The starting design is a 123-residue nanobody, modelled against an EthD domain-containing protein. It lies across a largely helical face of the target, touching it with all three CDR loops and several framework side chains.

Target sequence: MIKVMALMKRKDGMSFEDFRKWILEDHVAFARNLPGLRKYTSNVLRAENADAPFDGVSEMYFDDEAAMAAAFGTEVGKAAGGDAAAHCSNRFRMVCDEKQQF

Starting nanobody: QVQLQESGGGLVQAGDSLRLSCAASGRTSSISLMGWFRQAPGKEREFVAASGSTTSYVDSVKGRFTISRNNAKNTVYLQMNSLKPEDTAVYYCVAVPLDDDVDPDDRDANVYWGQGTQVTVSS

A model of the two together, with the target as the first chain:
């Protein structure tokens, strides 16, 4: 199983509160429907920080990189990507090995 | 299941207005988000506007397009003012219900799309 961390910075002119609602609720409507997505957690800063390079992180779990690529290649995957592109000025995807420490 | 019926597309001149409508029928009680995407010839389908917990727009339509929703009729509207030739596309309605009991491998079938309506803006 692999972990994808999608780091996102809100688009210029978007309020932090609107970004918070978007990443926790509206984006979830698309992203939760990715085929093969095993676990999905949304994270947003507890408070606005203008100096932070990102405002939030989506955590997504897939069986392997092939399953991840297939999911993002679907019409739902393209819609989720388009939704993120419309709301973010910066995005960075990290494909990770995860080790739970306890 | 959800069916989406779009209407209101057509041929107009630059500067004109159009109002698109999309009515959802079937299992509509769980729809959490409705919105619009568009696809111009030779381009990928792009996000236009959505009405969920917030209302959002792609930058190129802000101030010109307004999304609105009548939840009693399960209908979403897109009021498109000051239309430009660059707005020429097939406009697709999307509806996303909240449904937790979907097979993870078939989850993309839980996102519903309309058949599309053509909007053509002549210069």
């Amino acid at each position: 199983m692999i972990k994808v961390m999608a780091l996102m910075k809100r688009k210029d002119g978007m309020s932090f509160e609107d970004f918070r609602k978007w990443i926790l609720e509206d984006h979830v409507a698309f992203a939760r429907n990715l085929p093969g997505l095993r676990k999905y957690t949304s994270n947003v800063l507890r408070a606005e920080n203008a100096d932070a390079p990102f405002d939030g992180v989506s955590e997504m779990y897939f069986d392997d990189e092939a399953a991840m690529a297939a999911a993002f290649g679907t019409e739902v995957g393209k819609a989720a990507g388009g939704d993120a592109a419309a709301h973010c000025s910066n995005r960075f995807r990290m494909v990770c090995d995860e080790k739970q420490q306890f | 299941q959800v069916q989406l019926q779009e209407s209101g597309g057509g041929l107009v001149q630059a500067g004109d207005s159009l109002r698109l409508s999309c009515a959802a029928s079937g299992r509509t009680s769980s729809i959490s988000l409705m919105g619009w995407f568009r696809q111009a010839p030779g381009k990928e389908r792009e996000f236009v506007a959505a009405s969920g917990s917030t209302t959002s727009y792609v930058d190129s339509v802000k101030g010109r397009f307004t999304i609105s929703r009548n939840n009693a009729k399960n209908t979403v509207y897109l009021q498109m003012n000051s239309l430009k030739p660059e707005d020429t596309a097939v406009y697709y309605c999307v509806a996303v219900p909240l449904d937790d009991d979907v097979d993870p491998d078939d989850r993309d079938a839980n996102v519903y799309w309309g058949q599309g309506t053509q909007v053509t803006v002549s210069s």

Residues are numbered sequentially along each chain, not by an antibody scheme. The structures here are computed, and the effect of each replacement is likewise inferred from a prediction of the interface, not measured.

The binder's Leu33, Phe37, Val94 and Val96 gather around the target's Phe30, and its Phe47 lies on the target's Asp83, Ala86 and His87. In CDR2, Ser53 and Thr54 hydrogen-bond to the target's Asp26. CDR3 follows the target from Arg32 to Arg38, with the binder's Arg107, Asp108, Asn110 and Val111 around the target's Asn33. Each round modifies the current lead, initially this design.

Round 1 combines S32T, D99T and R107V, and the predicted effect is strongly negative. The variant has no reliable pose. The binder's Ser32 and Asp99 only graze the target, whereas its Arg107 rests on the target's Asn33 and Leu34 and hydrogen-bonds to the backbone of Leu34 and Leu37. Valine cannot supply those bonds, which makes it the main suspect, though the replacements are not separated.

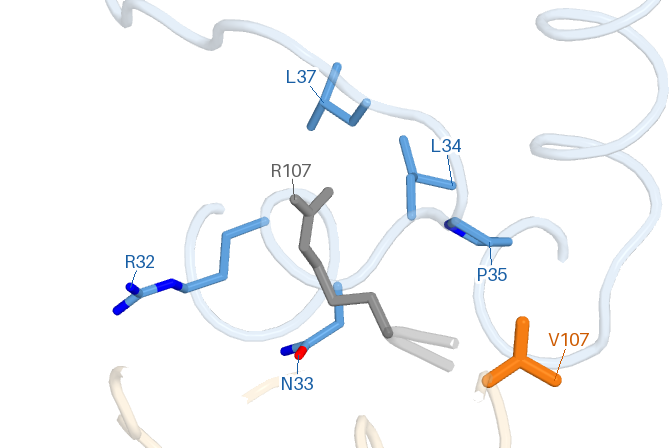
R107V laid onto the earlier pose near the target's Asn33, Leu34 and Leu37, with the old side chain gray, the new one orange and target residues blue. Dashes in these pictures mark polar contacts in a single prediction; the discussion ignores those that don't recur across predictions.

Round 2 makes R107D alone, which is predicted to destabilize the complex severely. Again no dependable pose emerges. Arginine is long and can donate hydrogen bonds to backbone carbonyls, while aspartate is short and an acceptor, so it probably cannot engage the target's backbone at Leu34 and Leu37.

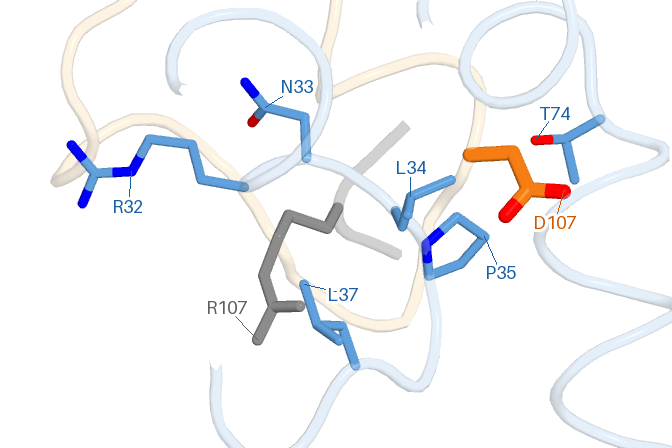
R107D laid onto the earlier pose, beside the target's Asn33, Leu34 and Leu37.

In round 3, D59W is predicted to be helpful. The binder's Asp59, in CDR2, forms a salt bridge with the target's Lys11; tryptophan gives that up and lies against the target's Gly13 and Met14. Elsewhere, the binder's Thr55 and Tyr57 gain backbone hydrogen bonds to the target's Lys21 and His87, respectively. An exposed salt bridge competes with water and may be worth less than these new contacts. This variant becomes the current lead.

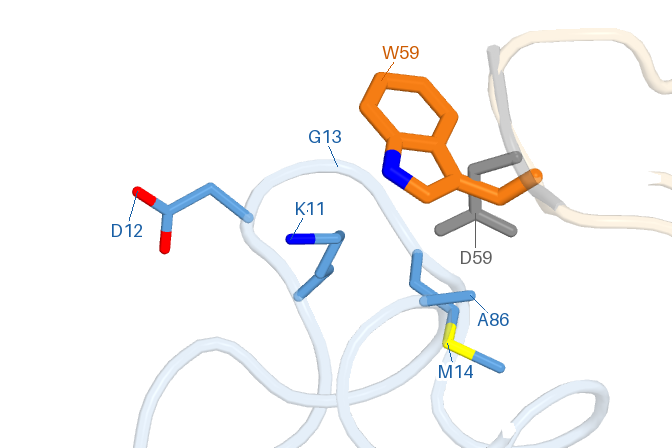
D59W near the target's Lys11, Gly13 and Met14, with the old binder laid onto the new pose.

Round 4 brings S56A, V96R and N110E, and predicted affinity falls steeply. In the lead, the binder's Ser56 touches the target's Asp26, Val96 sits on the target's Phe30, and Asn110 brushes the target's Glu75. The variant cannot be placed with confidence. A bulky charge beside Phe30 or an acid beside Glu75 could each be responsible.

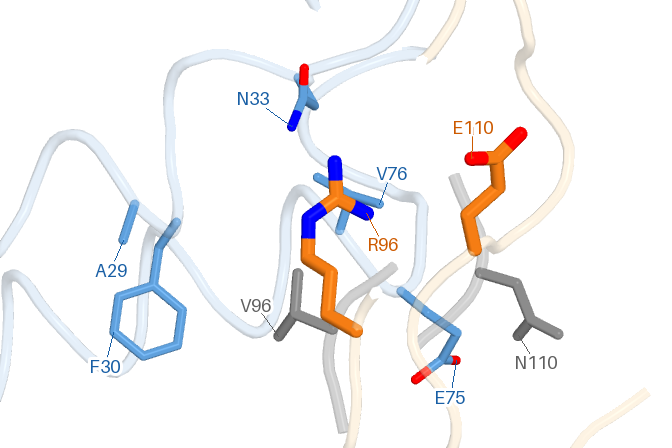
V96R and N110E with the target's Phe30, Asn33 and Glu75.

Round 5, with Y57S, D99T and R107H, scores far below the lead and yields no trustworthy pose. The binder's Tyr57 bonds to the target's His87 through backbone, and its Asp99 touches the target's Asn33. Histidine at binder position 107 can donate a hydrogen bond but lacks arginine's reach. That fits round 2, although the other replacements may contribute.

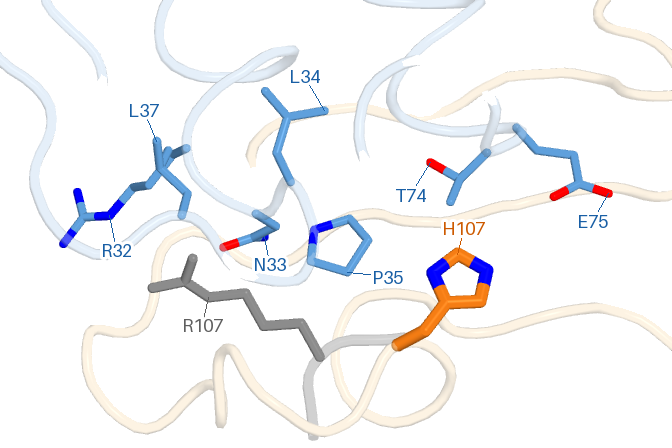
R107H beside the target's Asn33, Leu34, Pro35 and Leu37.

P104I, in round 6, is predicted to be very harmful. The binder's Pro104, in CDR3, lies on the target's Gly36 and Arg38 and shares a backbone hydrogen bond with Gly36. Isoleucine touches the target's Leu37 and Arg38 but loses that bond, and the binder's Arg107 loses its bond to the target's Leu34. In this background, the loop seems to settle less well without proline's rigid ring.

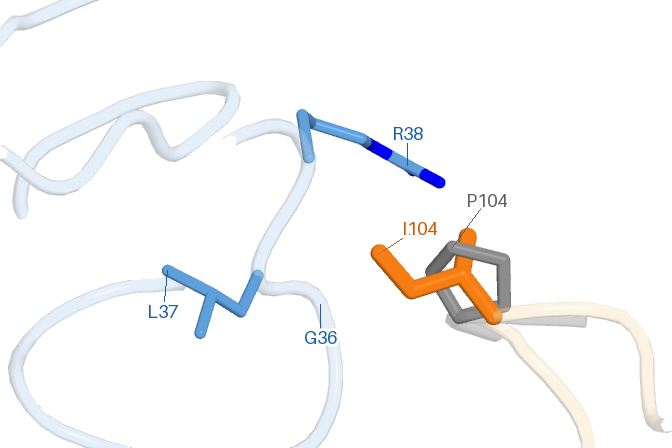
P104I with the target's Gly36, Leu37 and Arg38.

Round 7 tries A109F, and the predicted effect is heavily negative. In the lead, the binder's Ala109 fits against the target's Pro35 and Thr74 and makes a backbone hydrogen bond with Val76. Phenylalanine contacts the target's Asn33 and Pro35 instead, and the binder's Pro104 comes away from the target's Gly36. The ring probably needs more room than this part of CDR3 has.

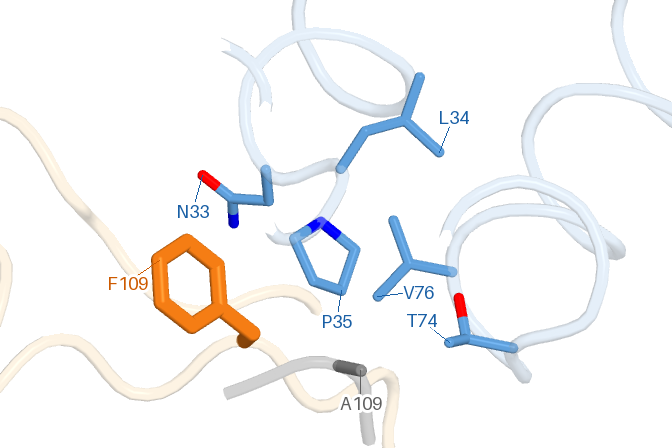
A109F among the target's Asn33, Pro35, Thr74 and Val76.

With P104F, D105Q and N110T in round 8, predicted affinity drops sharply, and the pose is too uncertain to read. A large ring replaces the binder's proline next to the target's Gly36, and glutamine removes the charge that pairs the binder's Asp105 with the target's Arg38. The binder's Asn110 has little contact to lose, but the blame cannot be assigned.

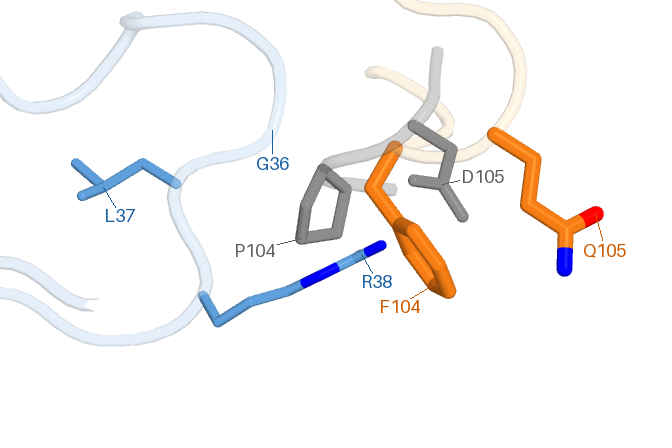
P104F and D105Q near the target's Gly36, Leu37 and Arg38.

Round 9 joins S29F, S32H and P104I, a set predicted to stabilize the complex greatly. The pose shifts. In CDR1, where the binder's Ser32 has no steady contact, histidine reaches the target's Glu25 and hydrogen-bonds to its backbone. The binder's Phe29, like the serine before it, has no lasting partner on the target. Its Ile104 now keeps the backbone bond to the target's Gly36 and also touches Leu37 and Arg38.

Since P104I alone is predicted to be harmful, the CDR1 pair makes the difference, perhaps by seating the nanobody so that isoleucine fits. His32 offers the visible explanation, but Phe29 could act by shaping its loop. All three replacements enter the current lead.

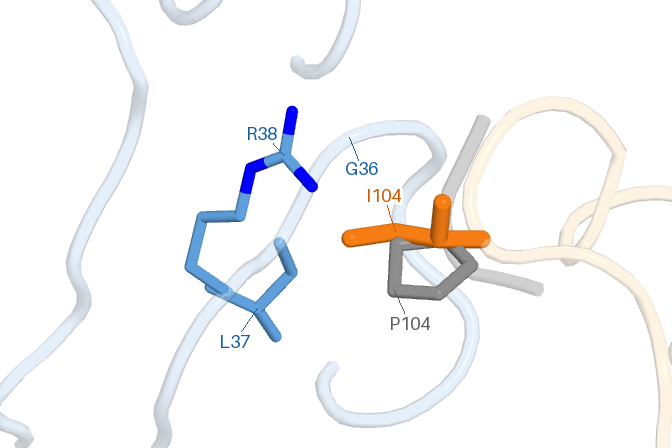
P104I beside the target's Gly36, Leu37 and Arg38.

Round 10 makes H32S, I104E and D108E, and the result scores below the lead. The binder's Ser32 gives up histidine's bond to the target's Glu25. Its Glu104 gains a salt bridge with the target's Arg32 but loses the backbone bond to Gly36. Its Glu108 still touches the target's Pro35 and Val76, without aspartate's backbone bond to Asn33. The new charge pair apparently does not repay these losses.

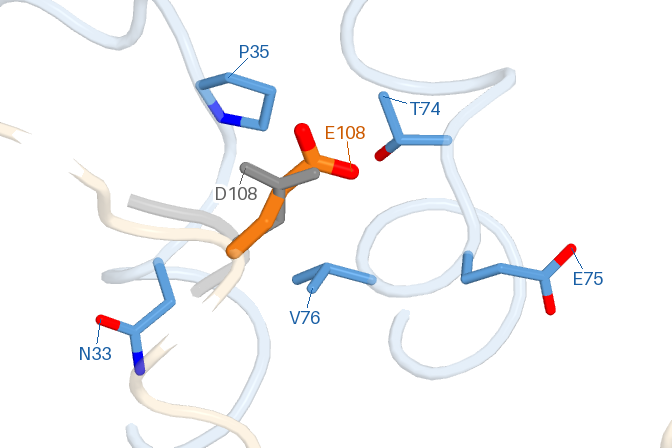
D108E with the target's Asn33, Pro35, Thr74 and Val76.

In round 11, V96A, P97K and I104V together raise the predicted affinity. The binder's Ala96 keeps the contact with the target's Ala29, and its Val104 keeps the bond to the target's Gly36 while letting go of Leu37. Unlike proline, the binder's Lys97 makes a backbone hydrogen bond to the target's Asn33, and neighbouring Leu98 now rests on the target's Val28 and Arg32. Smaller side chains and a freer backbone may let CDR3 lie closer, though no one replacement can be credited. All three are carried forward.

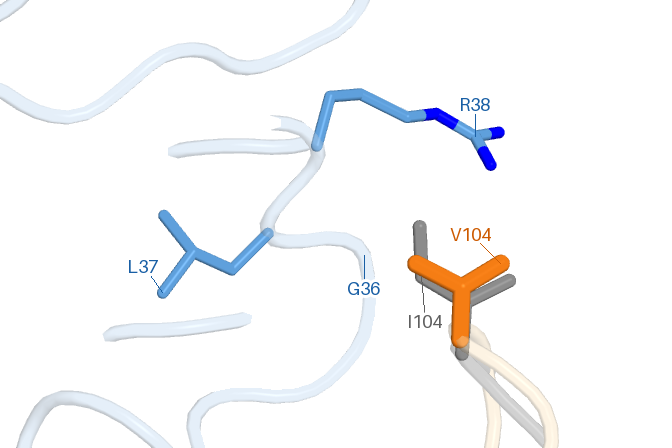
I104V next to the target's Gly36, Leu37 and Arg38.

Round 12 tests R107I, which is predicted to be seriously harmful. Isoleucine only skims the target's Asn33, losing arginine's contact with Leu34 and its bond to the Leu37 backbone. The binder's His32 and Lys97 also lose their bonds to the target's Glu25 and Asn33, respectively. As with aspartate, the likely problem is the loss of a long hydrogen-bond donor, which a hydrophobic side chain cannot replace.

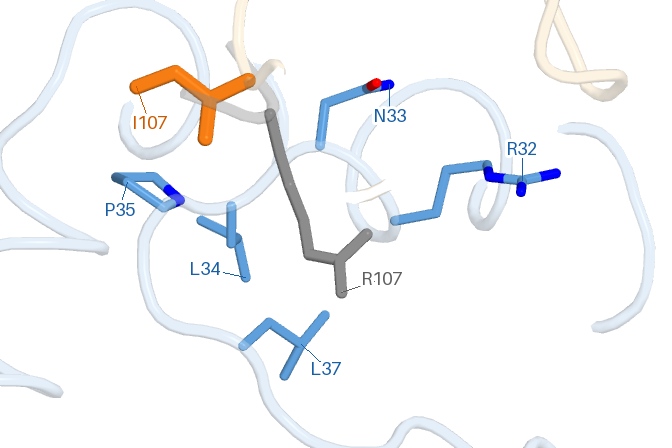
R107I beside the target's Asn33, Leu34 and Leu37.

For G52R, in round 13, the predicted effect is about neutral. The binder's Gly52 hardly meets the target, while arginine lies along the target's Glu25 and Asp26 and forms a salt bridge with Asp26. However, the binder's Ser53 loses its hydrogen bonds to those same residues. One set of interactions seems to be traded for another, and the lead keeps glycine.

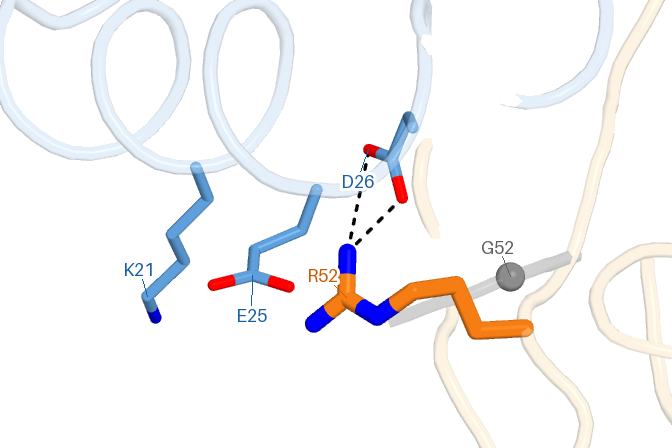
G52R with the target's Lys21, Glu25 and Asp26.

Round 14 introduces S53R, D108A and V111L, predicted to destabilize the complex badly. The binder's Arg53 lacks serine's hydrogen bond to the target's Glu25. Its Ala108 loses the backbone bond to the target's Asn33 and most of the contact with Pro35 and Val76. Leucine at binder position 111 adds contact with the target's Phe30, and the binder's Asp105 regains its salt bridge with the target's Arg38, but these gains evidently fall short.

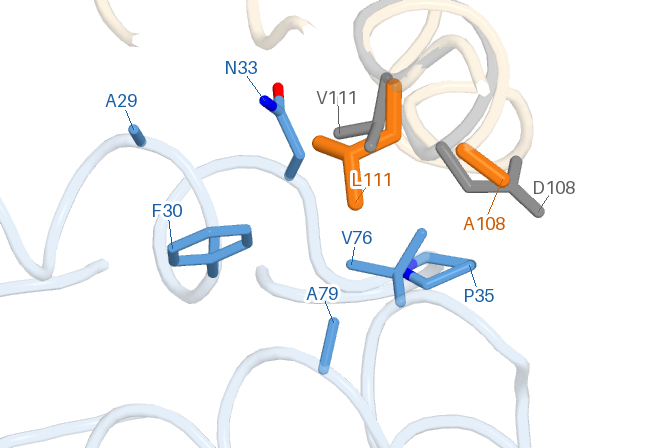
V111L and D108A near the target's Phe30, Asn33, Pro35 and Val76.

Round 15 changes the same positions with S53Q, D108W and V111I, and scores far below the lead. The binder's Gln53 reaches the target's Lys21 but has no hydrogen bond to Glu25. Its Trp108 retains only the contact with the target's Val76, which Ile111 exchanges for Phe30. The binder's Val104 leaves the target's Gly36, and its Arg107 comes close to the like-charged target Arg32. Together these changes suggest a displaced CDR3.

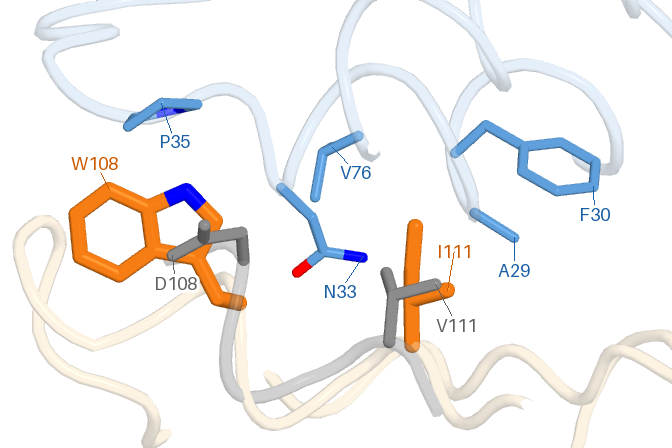
D108W and V111I among the target's Phe30, Asn33, Pro35 and Val76.

The predicted effect of L33M, S53R and W59R in round 16 is negative. The binder's Met33 keeps leucine's contacts with the target's Ala29 and Phe30 but not Asp26. Its Arg53 forms a salt bridge with the target's Glu25, and its Arg59 lies against the target's Lys11, as tryptophan does in the lead. The binder's Arg107 slips off the target's Leu34, so poorer packing may outweigh the added charge pair.

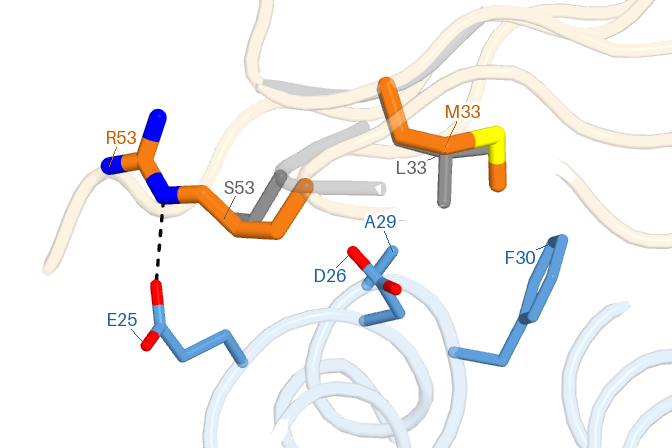
S53R and L33M with the target's Glu25, Asp26, Ala29 and Phe30.

Round 17 combines S53A, L98F and V111L, and predicted affinity falls a long way. The binder's Ala53 has no hydroxyl to offer the target's Glu25. Its Phe98 adds contact with the target's Ala29, while Leu111 trades the target's Asn33 for Phe30. Once more the binder's Arg107 leaves the target's Leu34. The larger side chains may disturb CDR3, but their effect cannot be separated from that of the missing hydroxyl.

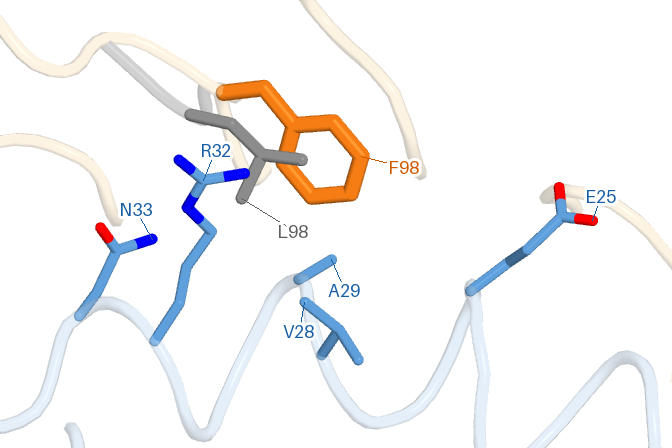
L98F beside the target's Val28, Ala29 and Arg32.

In round 18, W59R alone is predicted to be harmless, with no clear gain. Arginine makes less contact with the target's Lys11 than tryptophan does, while the binder's Tyr57 picks up a backbone hydrogen bond to that lysine. The lead is unchanged. This suggests that the loss in round 16 comes from L33M, S53R or both, and that binder position 59 does not require an aromatic ring.

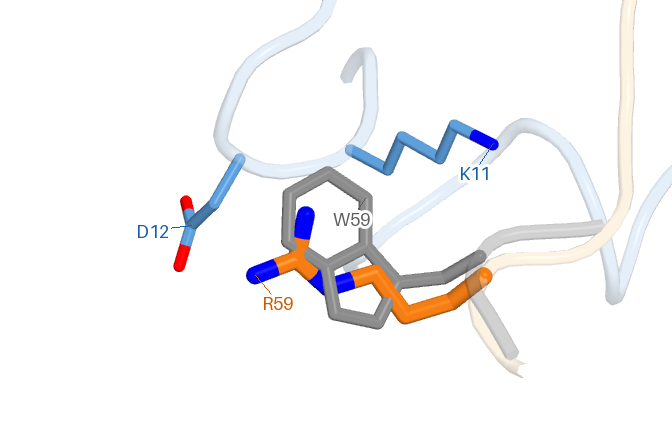
W59R near the target's Lys11 and Asp12.

The best design overall is the lead from round 11, which differs from the start by S29F, S32H, D59W, V96A, P97K and P104V. It scores far above the starting design, and its interface is predicted with confidence.

Final nanobody: QVQLQESGGGLVQAGDSLRLSCAASGRTFSIHLMGWFRQAPGKEREFVAASGSTTSYVWSVKGRFTISRNNAKNTVYLQMNSLKPEDTAVYYCVAAKLDDDVDVDDRDANVYWGQGTQVTVSS

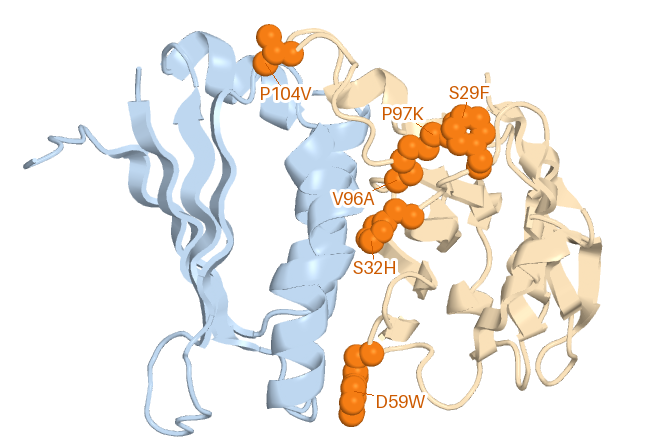
The whole final complex, with the target pale blue, the binder pale orange and the side chains that differ from the start as orange spheres.

Against this target, the predictions favor a CDR3 that closely follows the target from Asn33 to Gly36 and bonds to its backbone. The clearest requirement is arginine at binder position 107, reaching the backbone of the target's Leu37. They also favor the binder's small Ala109 and, on evidence from combined replacements, Asp108 and the compact Ala96, Val104 and Val111, with Lys97 bonding through backbone to the target's Asn33.

Around the target's Ala29, Phe30 and Ala79, the favored design keeps a hydrophobic surface built from the binder's Leu33, Phe37, Val94 and Trp113, of which only Leu33 is varied here. The target's Glu25 and Asp26 are met by hydrogen bonds from the binder's His32, Ser53 and Thr54, with His32 supported only in company with Phe29. Binder position 59 is more permissive, accepting tryptophan or arginine.

The predictions argue against shortening the binder's Arg107, adding bulk at its positions 108 to 111, and giving up close fit or backbone hydrogen bonds for an exposed salt bridge. They also favor judging each replacement in its background, since isoleucine at binder position 104 is predicted to be harmful alone yet belongs to a much better design once CDR1 changes with it.